Substitutions in an antibody Fv modelled against Gar1

The target is H/ACA RNA-protein complex protein Gar1 from Nitrososphaerota: MSKLKRGPVFLGILLHNVGNEAVLKGKAVPRLGVKAYDEELNDVGYVTNIFGPVNSHFVAIKLTTDKKYPQGSKFYIME

The starting antibody Fv is: VH: EVQLVESGGGLVQPGGSLRLSCAASEINFGKYELRWVRQAPGKGLEWVSDIDTDGDTDYADSVKGRFSISRDNSKNTMYLQMSDLRAEDTAVYYCARSAGVAPSIMFVWGQGTTVTVSS VL: DIQMTQSPASLSASVGDRVTISCQASQDINKRLNWYQHKPGRAPKLLIFDASFLLTGVPSRFSGSGSGTHFTLTISSLQPEDIATYYCLQGYDYPLTFGGGTKVEIK

The predicted pose of the binder on its target:
Amino acid sequence: MSKLKRGPVFLGILLHNVGNEAVLKGKAVPRLGVKAYDEELNDVGYVTNIFGPVNSHFVAIKLTTDKKYPQGSKFYIME
Amino acid sequence: EVQLVESGGGLVQPGGSLRLSCAASEINFGKYELRWVRQAPGKGLEWVSDIDTDGDTDYADSVKGRFSISRDNSKNTMYLQMSDLRAEDTAVYYCARSAGVAPSIMFVWGQGTTVTVSS
Amino acid sequence: DIQMTQSPASLSASVGDRVTISCQASQDINKRLNWYQHKPGRAPKLLIFDASFLLTGVPSRFSGSGSGTHFTLTISSLQPEDIATYYCLQGYDYPLTFGGGTKVEIK
């Protein structure tokens, strides 16, 4: 019942990695520390930073998985 | 890449029983909600049953009391025990695995196993 | 139970045509609608989840839109490989329910 009310929100697409952080071209503006999910909606890390212009922002995700994501990969949050 | 493989389909007489299995290649099958969906000849897709990560089950009215879904996470396998089978249960039976945290999305499907109920 | 009414039941169109398939829910399901493609003899395939999120590997000619009770799947330029039956599925409340399907053919 309640577990179906939350749904994915498109966070952004992967531009490149800097160490264990994925830098996305942002779509949603998340809260810092929220969990991030890959396209299968598996937990892959959390949001560490939001930066850049207000109308063209970037999102950094700290990855907590060993899986490697190619450029253009889509990431989601749950709301 | 995750693959789901159904097995156990076949020809069975009305009133008979059959057990379907769905096995996965991934180790953490227990992280996902699992489902059976069927398609009768010439018909659309019909949800049959699901089992969540806590083992809670649900059934379509048409199969309630006759079908029982279960899972064995240590074997990465889901089962459908079918009893009191009827001609209208004839279908291709698909297993499906949810997305991670959005259990209503059927992200991965198997190729199906055929059940034929006929005299 | 949430009833999903899908239309049309079948359609025939030419290669290159724009095709639109509709799905109507009996109650507000927010954006919790998924689109599946099913070709005979094959496993069903997820195309779009939560109304509009296109899965990687699905051709960009596919798109989805809608919220509340009315949803559409659009194929901007129909191709021969798009011959299939398309199903919507609501993911808002149990039991999860499919639309009746839309069979798409090339004339």
């Amino acid at each position: 019942m309640s577990k179906l009310k939350r749904g994915p929100v498109f966070l952004g697409i992967l531009l490149h990695n800097v160490g264990n952080e994925a830098v996305l071209k942002g779509k949603a503006v998340p809260r810092l520390g929220v969990k991030a999910y890959d396209e299968e909606l598996n937990d892959v890390g959390y949001v560490t930073n939001i930066f850049g212009p207000v109308n063209s922002h970037f999102v950094a995700i700290k990855l907590t998985t060993d899986k490697k994501y190619p450029q253009g990969s889509k990431f989601y949050i749950m709301e | 890449e995750v693959q789901l493989v159904e097995s156990g389909g076949g020809l069975v007489q009305p009133g008979g029983s059959l057990r379907l299995s769905c096995a996965a290649s991934e180790i953490n099958f227990g992280k996902y909600e699992l489902r059976w969906v069927r398609q009768a000849p010439g018909k659309g897709l019909e949800w049959v049953s699901d089992i969540d990560t806590d083992g809670d089950t649900d059934y379509a009215d048409s199969v309630k009391g006759r079908f029982s879904i279960s899972r064995d996470n240590s074997k990465n396998t889901m089962y459908l025990q079918m009893s009191d089978l009827r001609a209208e249960d004839t279908a291709v039976y698909y297993c499906a695995r949810s997305a991670g945290v959005a259990p209503s999305i059927m992200f991965v499907w198997g190729q199906g196993t055929t059940v034929t109920v006929s005299s | 139970d949430i009833q999903m009414t899908q239309s049309p039941a079948s359609l025939s169109a030419s290669v290159g045509d724009r095709v639109t398939i509709s799905c109507q829910a009996s109650q507000d399901i927010n954006k919790r609608l998924n689109w599946y493609q099913h070709k005979p003899g094959r496993a069903p395939k997820l195309l779009i989840f939560d109304a509009s999120f296109l899965l990687t590997g699905v051709p960009s000619r596919f798109s989805g839109s809608g919220s509340g009770t009315h949803f559409t799947l659009t194929i901007s330029s129909l191709q021969p490989e798009d011959i299939a039956t398309y199903y919507c599925l609501q993911g808002y409340d149990y039991p999860l329910t499919f639309g009746g399907g839309t069979k798409v053919e090339i004339k």

The site spans Gar1's N-terminal residues, a strand surface including Pro8, Phe10, Tyr37, Tyr76 and Met78, and the loop around Glu40. Binder residues carry H: (heavy) or L: (light), target residues have no prefix, and numbering is sequential along each chain. All structures and outcomes here are computed, not measured. Each variant is compared with its parent, the best design so far.

1. Would you expect H:D52Y with H:V101W to help the binder engage Gar1? No, they should hinder it greatly, and no reliable complex emerges. Tyrosine cannot make H:Asp52's salt bridge to Lys3, and tryptophan may be too large for H:Val101's place against Tyr37 and Met78.

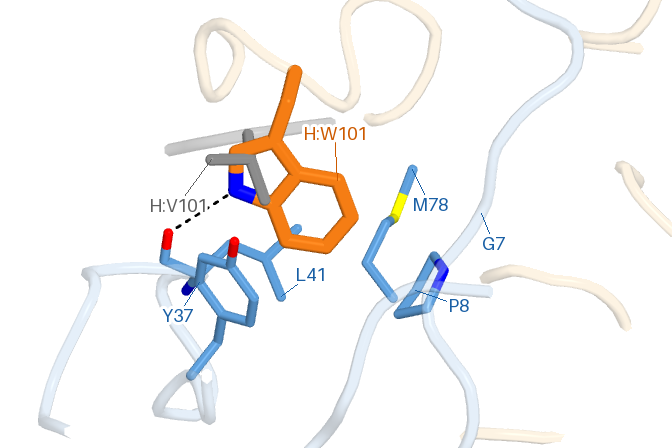
H:V101W near Tyr37 and Met78, with the old side chain gray, the new one orange and target residues blue. Each close-up shows one of several predicted models, with close polar atoms joined by dashes; the text follows the consensus of the predictions, so the two can differ.

2. How does a variant with H:A102F and L:G91F compare with the parent? It probably underperforms by a wide margin, and its placement is uncertain. H:Ala102 only grazes Leu41 and Met78, as L:Gly91 does Leu4. Either spot may lack room for a rigid ring.

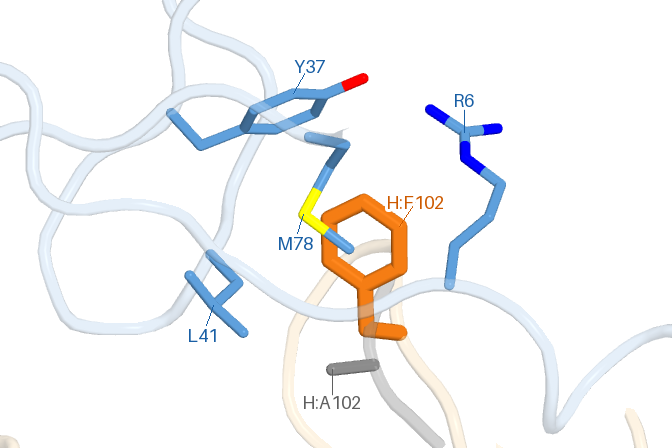
H:A102F with Arg6, Tyr37, Leu41 and Met78.

3. Do H:M106I and L:S52D raise predicted binding? They do, and this variant becomes the parent. Neither position, in CDR-H3 and CDR-L2 respectively, holds a steady target contact before or after. Elsewhere, H:Tyr32 settles against Asn42, while H:Pro103 leaves Lys3 and L:Tyr94 leaves Leu4. The benefit may be indirect, through loop shape.

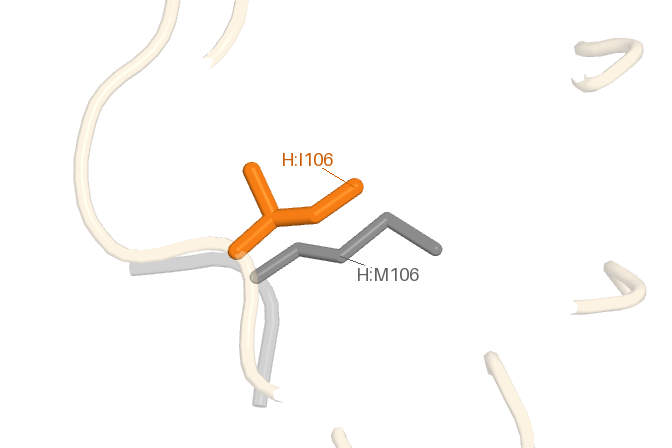
H:M106I, with no target residue close enough to draw.

4. What happens to predicted affinity when H:Y32N and L:F53W are introduced? It falls sharply, leaving no dependable binding arrangement. In the parent, H:Tyr32 touches and hydrogen-bonds to Asn42, and L:Phe53 lies against Pro8, Val9, Phe10 and Tyr76. Asparagine may be too short for the first role, or tryptophan too broad for the second.

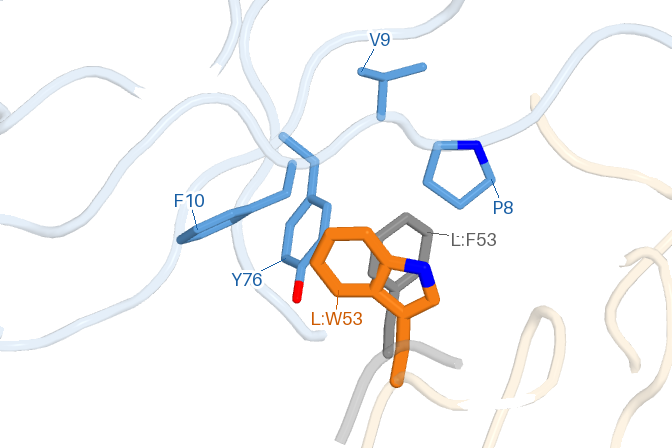
L:F53W with Pro8, Val9, Phe10 and Tyr76.

5. Following L:R32K and L:L55I, how does binding compare with the parent's? It is predicted to be worse. Isoleucine keeps L:Leu55's contact with Glu39, but L:Arg32's hydrogen bond to the Arg6 backbone disappears, and lysine merely brushes Arg6, Gly7 and Pro8. This suggests that positive charge alone cannot replace arginine's reach and hydrogen-bonding geometry.

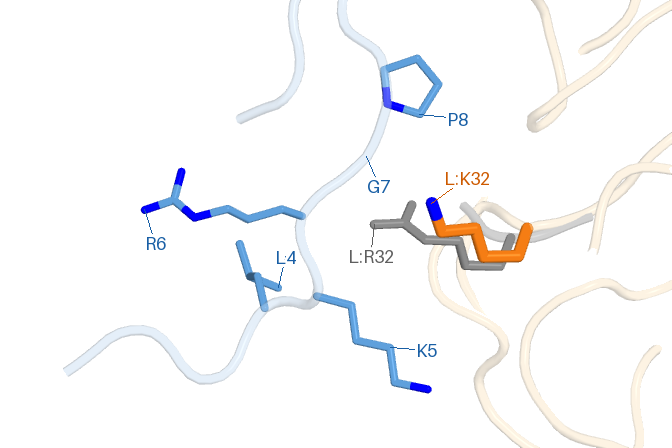
L:R32K beside the target stretch from Leu4 to Pro8.

6. Would you expect L:R32L with L:F53I to help engagement? No, they should hinder it severely, and the model cannot place the binder with confidence. Leucine's side chain cannot hydrogen-bond to the Arg6 backbone, and isoleucine lacks the flat ring that covers Pro8, Val9, Phe10 and Tyr76. Either loss could be responsible.

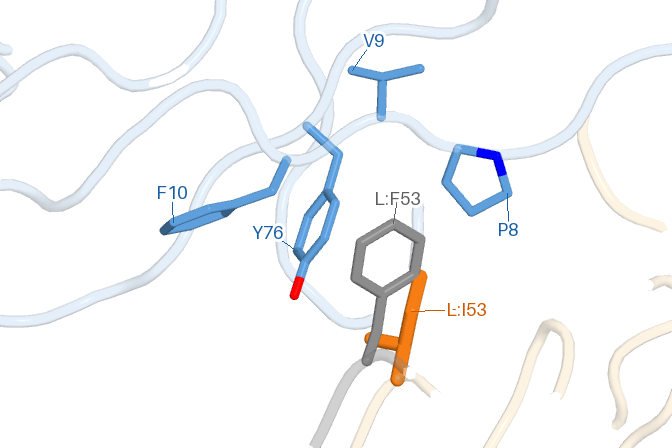
L:F53I with Pro8, Val9, Phe10 and Tyr76.

7. How do H:S104L and L:L33V fare against the parent? The variant probably outperforms it and is carried forward. Neither position, in CDR-H3 and CDR-L1 respectively, touches Gar1 steadily with either side chain. A backbone hydrogen bond appears from L:Tyr92 to Lys5, but the contacts do not explain how the substitutions produce it.

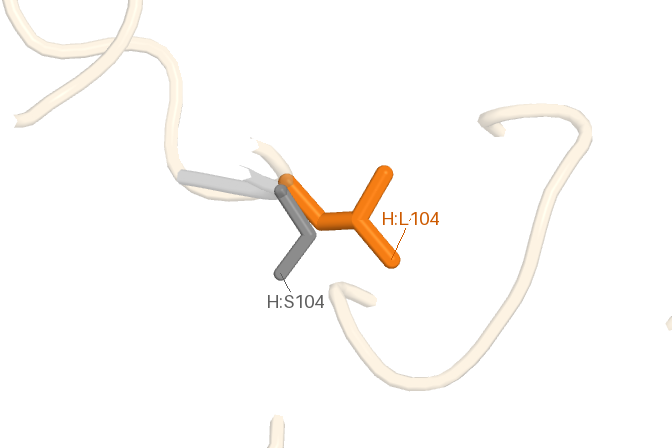
H:S104L, with no target residue within drawing range.

8. Do H:V101I and L:F49L raise predicted binding? They don't; they lower it greatly. Isoleucine keeps valine's contacts with Tyr37 and Met78 and its backbone bond to Leu41, and also reaches Leu4. Leucine, however, loses the framework ring's hold on Pro8 and Tyr76, and the bonds from L:Arg32 and L:Tyr92 to Lys5 vanish. The missing ring is the likelier cause, though it is not tested alone.

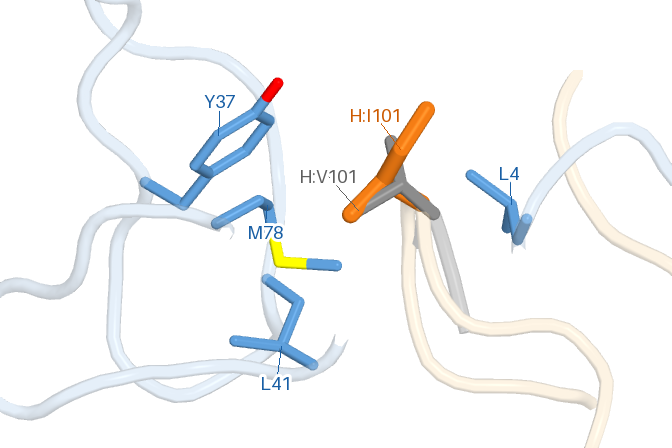
H:V101I with Leu4, Tyr37, Leu41 and Met78.

9. What happens to predicted affinity with H:K31A and L:R32I? It drops steeply, and no convincing complex forms. H:Lys31 only skims Asn42, whereas L:Arg32 in this parent hydrogen-bonds to the Lys5 backbone. Isoleucine cannot supply that bond, making it the stronger suspect.

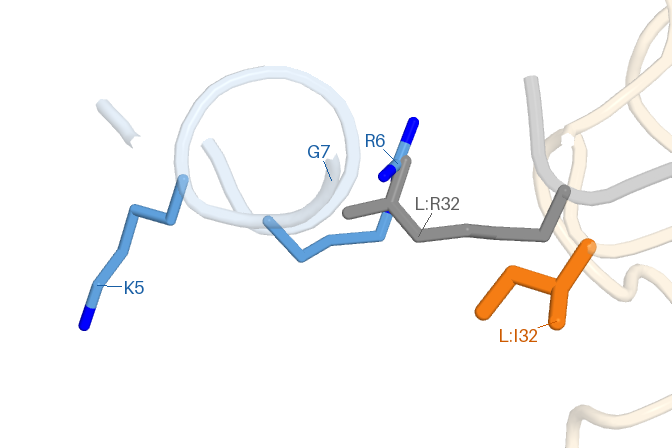
L:R32I with Lys5, Arg6 and Gly7.

10. Following L:L55E and L:D93S, how does the binder compare? It is predicted to bind far worse, in a different pose. Glutamate forms a salt bridge with Lys74 in place of leucine's contact with Glu39, and serine loses aspartate's faint touch on Lys5. A negative charge beside Glu39 may disfavor the original arrangement, so a new salt bridge need not mean a gain.

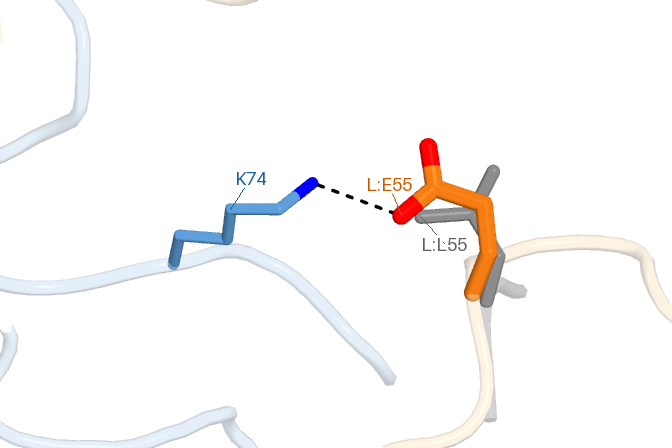
L:L55E with Lys74, the old binder laid onto the new pose.

11. Would you expect H:Y32D with L:F49E to help? No, they should hinder engagement badly, and no trustworthy pose is found. Acids replace the ring that meets Asn42 and the ring that rests on Pro8 and Tyr76. Burying charge near Gar1's acidic loop is plausibly costly.

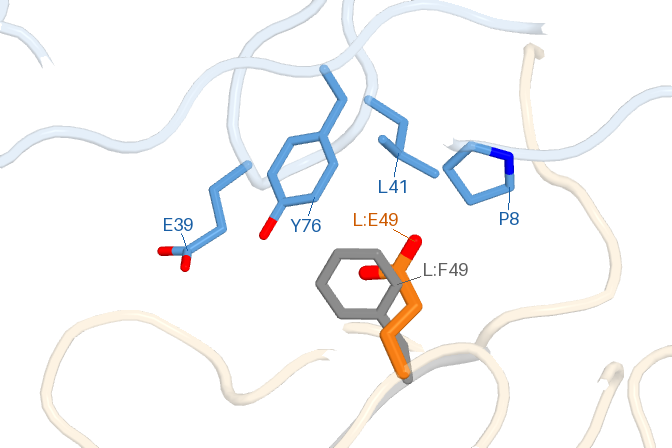
L:F49E with Pro8, Glu39, Leu41 and Tyr76, the variant laid onto the parent's pose.

12. How does a variant with H:Y32S and H:I105R measure up? It probably falls far below the parent, with its placement unresolved. Serine may not reach Asn42 as tyrosine does, and arginine brings charge to where H:Ile105 lightly meets hydrophobic Leu41.

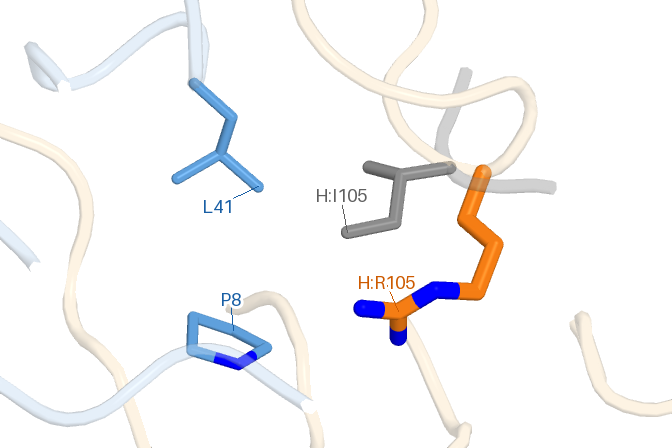
H:I105R with Pro8 and Leu41, the variant laid onto the parent's pose.

13. Do H:A102M and L:F53Y raise predicted binding? They do, giving a new parent. Where alanine only grazes Leu41, methionine nestles against Pro8, Leu41 and Met78, perhaps bending to fit where phenylalanine could not. Tyrosine keeps L:Phe53's contacts and adds hydrogen bonds to the Pro8 and Phe10 backbone. Both plausibly contribute, together outweighing the loss of the bonds from L:Arg32 and L:Tyr92 to Lys5.

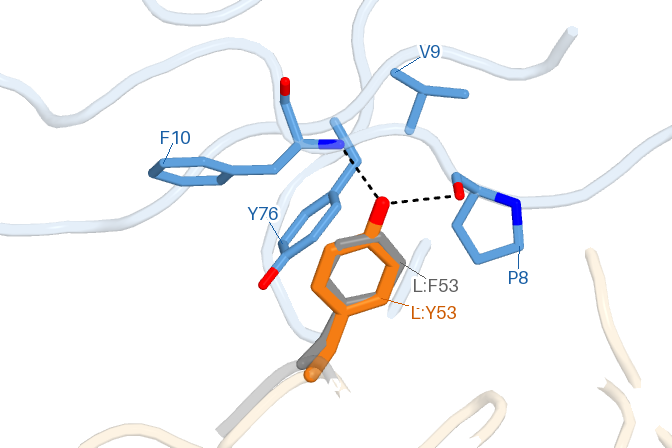
L:F53Y with Pro8, Val9, Phe10 and Tyr76.

14. What happens to predicted affinity when H:R97Q and L:N30D are introduced? It falls. Neutral glutamine loses H:Arg97's salt bridge to Glu40, and aspartate loses L:Asn30's slight contact with Lys5. H:Met102 now reaches Gly7 and L:Tyr92 regains its bond to Lys5, but these apparently cannot make up for the salt bridge.

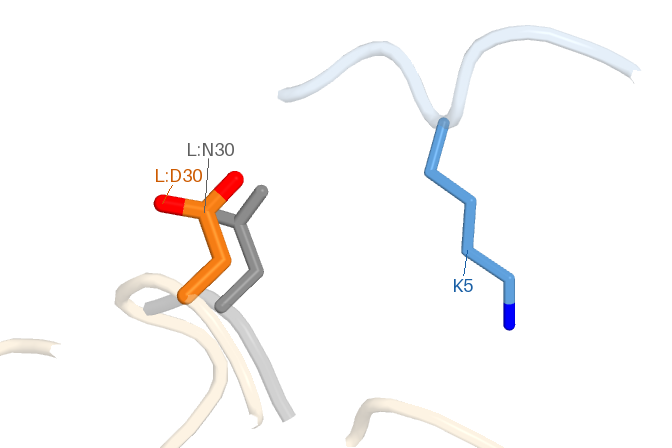
L:N30D with Lys5.

15. Following L:Y53R and L:T56R, how does binding compare? It is predicted to be worse. L:Arg53 keeps the Pro8 backbone bond and Tyr76 contact, but loses the Phe10 bond and the ring's packing along Pro8 to Phe10. L:Arg56 retains the backbone bond to Glu39 and trades threonine's side-chain bond there for bonds to the Gln71 and Gly72 backbone. These new polar contacts seem not to repay the losses.

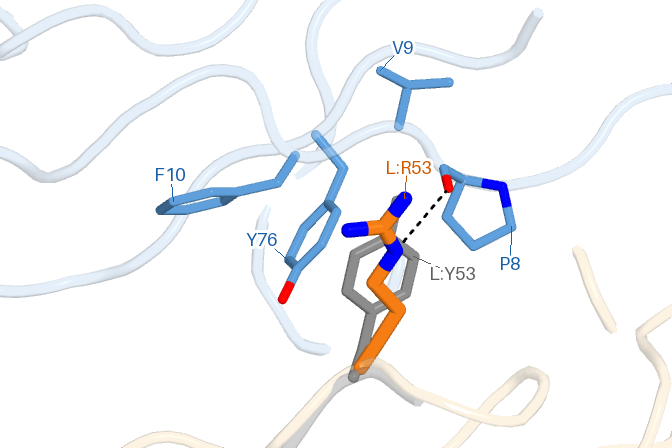
L:Y53R with Pro8, Val9, Phe10 and Tyr76.

The best design is variant 13, carrying H:A102M, H:S104L, H:M106I, L:L33V, L:S52D and L:F53Y. It is predicted to bind far better than the start, with a confidently modelled interface.

Its sequence is: VH: EVQLVESGGGLVQPGGSLRLSCAASEINFGKYELRWVRQAPGKGLEWVSDIDTDGDTDYADSVKGRFSISRDNSKNTMYLQMSDLRAEDTAVYYCARSAGVMPLIIFVWGQGTTVTVSS VL: DIQMTQSPASLSASVGDRVTISCQASQDINKRVNWYQHKPGRAPKLLIFDADYLLTGVPSRFSGSGSGTHFTLTISSLQPEDIATYYCLQGYDYPLTFGGGTKVEIK

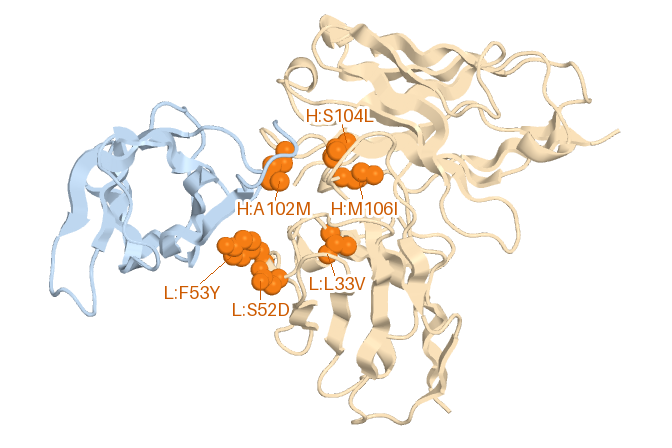
The final complex, with the target pale blue, the binder pale orange and side chains that differ from the start as orange spheres.

Since every variant changes two positions, single-residue preferences are inferences. On Gar1's strand surface, the predictions favor close-fitting, largely nonpolar side chains: L:Phe49 against Pro8 and Tyr76, L:Tyr53 with its ring and hydroxyl along Pro8 to Phe10, compact H:Val101 against Tyr37 and Met78, and flexible H:Met102 among Pro8, Leu41 and Met78.

Along the acidic loop, they favor positive H:Arg97 opposite Glu40, H:Tyr32 at Asn42, uncharged L:Leu55 and hydrogen-bonding L:Thr56 at Glu39, and H:Ala99 and H:Phe107 as nonpolar neighbors. Backbone bonds from H:Gly100, H:Val101 and L:Leu54 to Glu40, Leu41 and Lys74, respectively, complete the hold. L:Arg32 is worth keeping, since every variant replacing it fares worse, although its bond is absent from the final model.

The predictions argue against large rings at H:101 or H:102, removing the rings at H:32, L:49 or L:53, and placing charge at L:49, L:55 or H:105.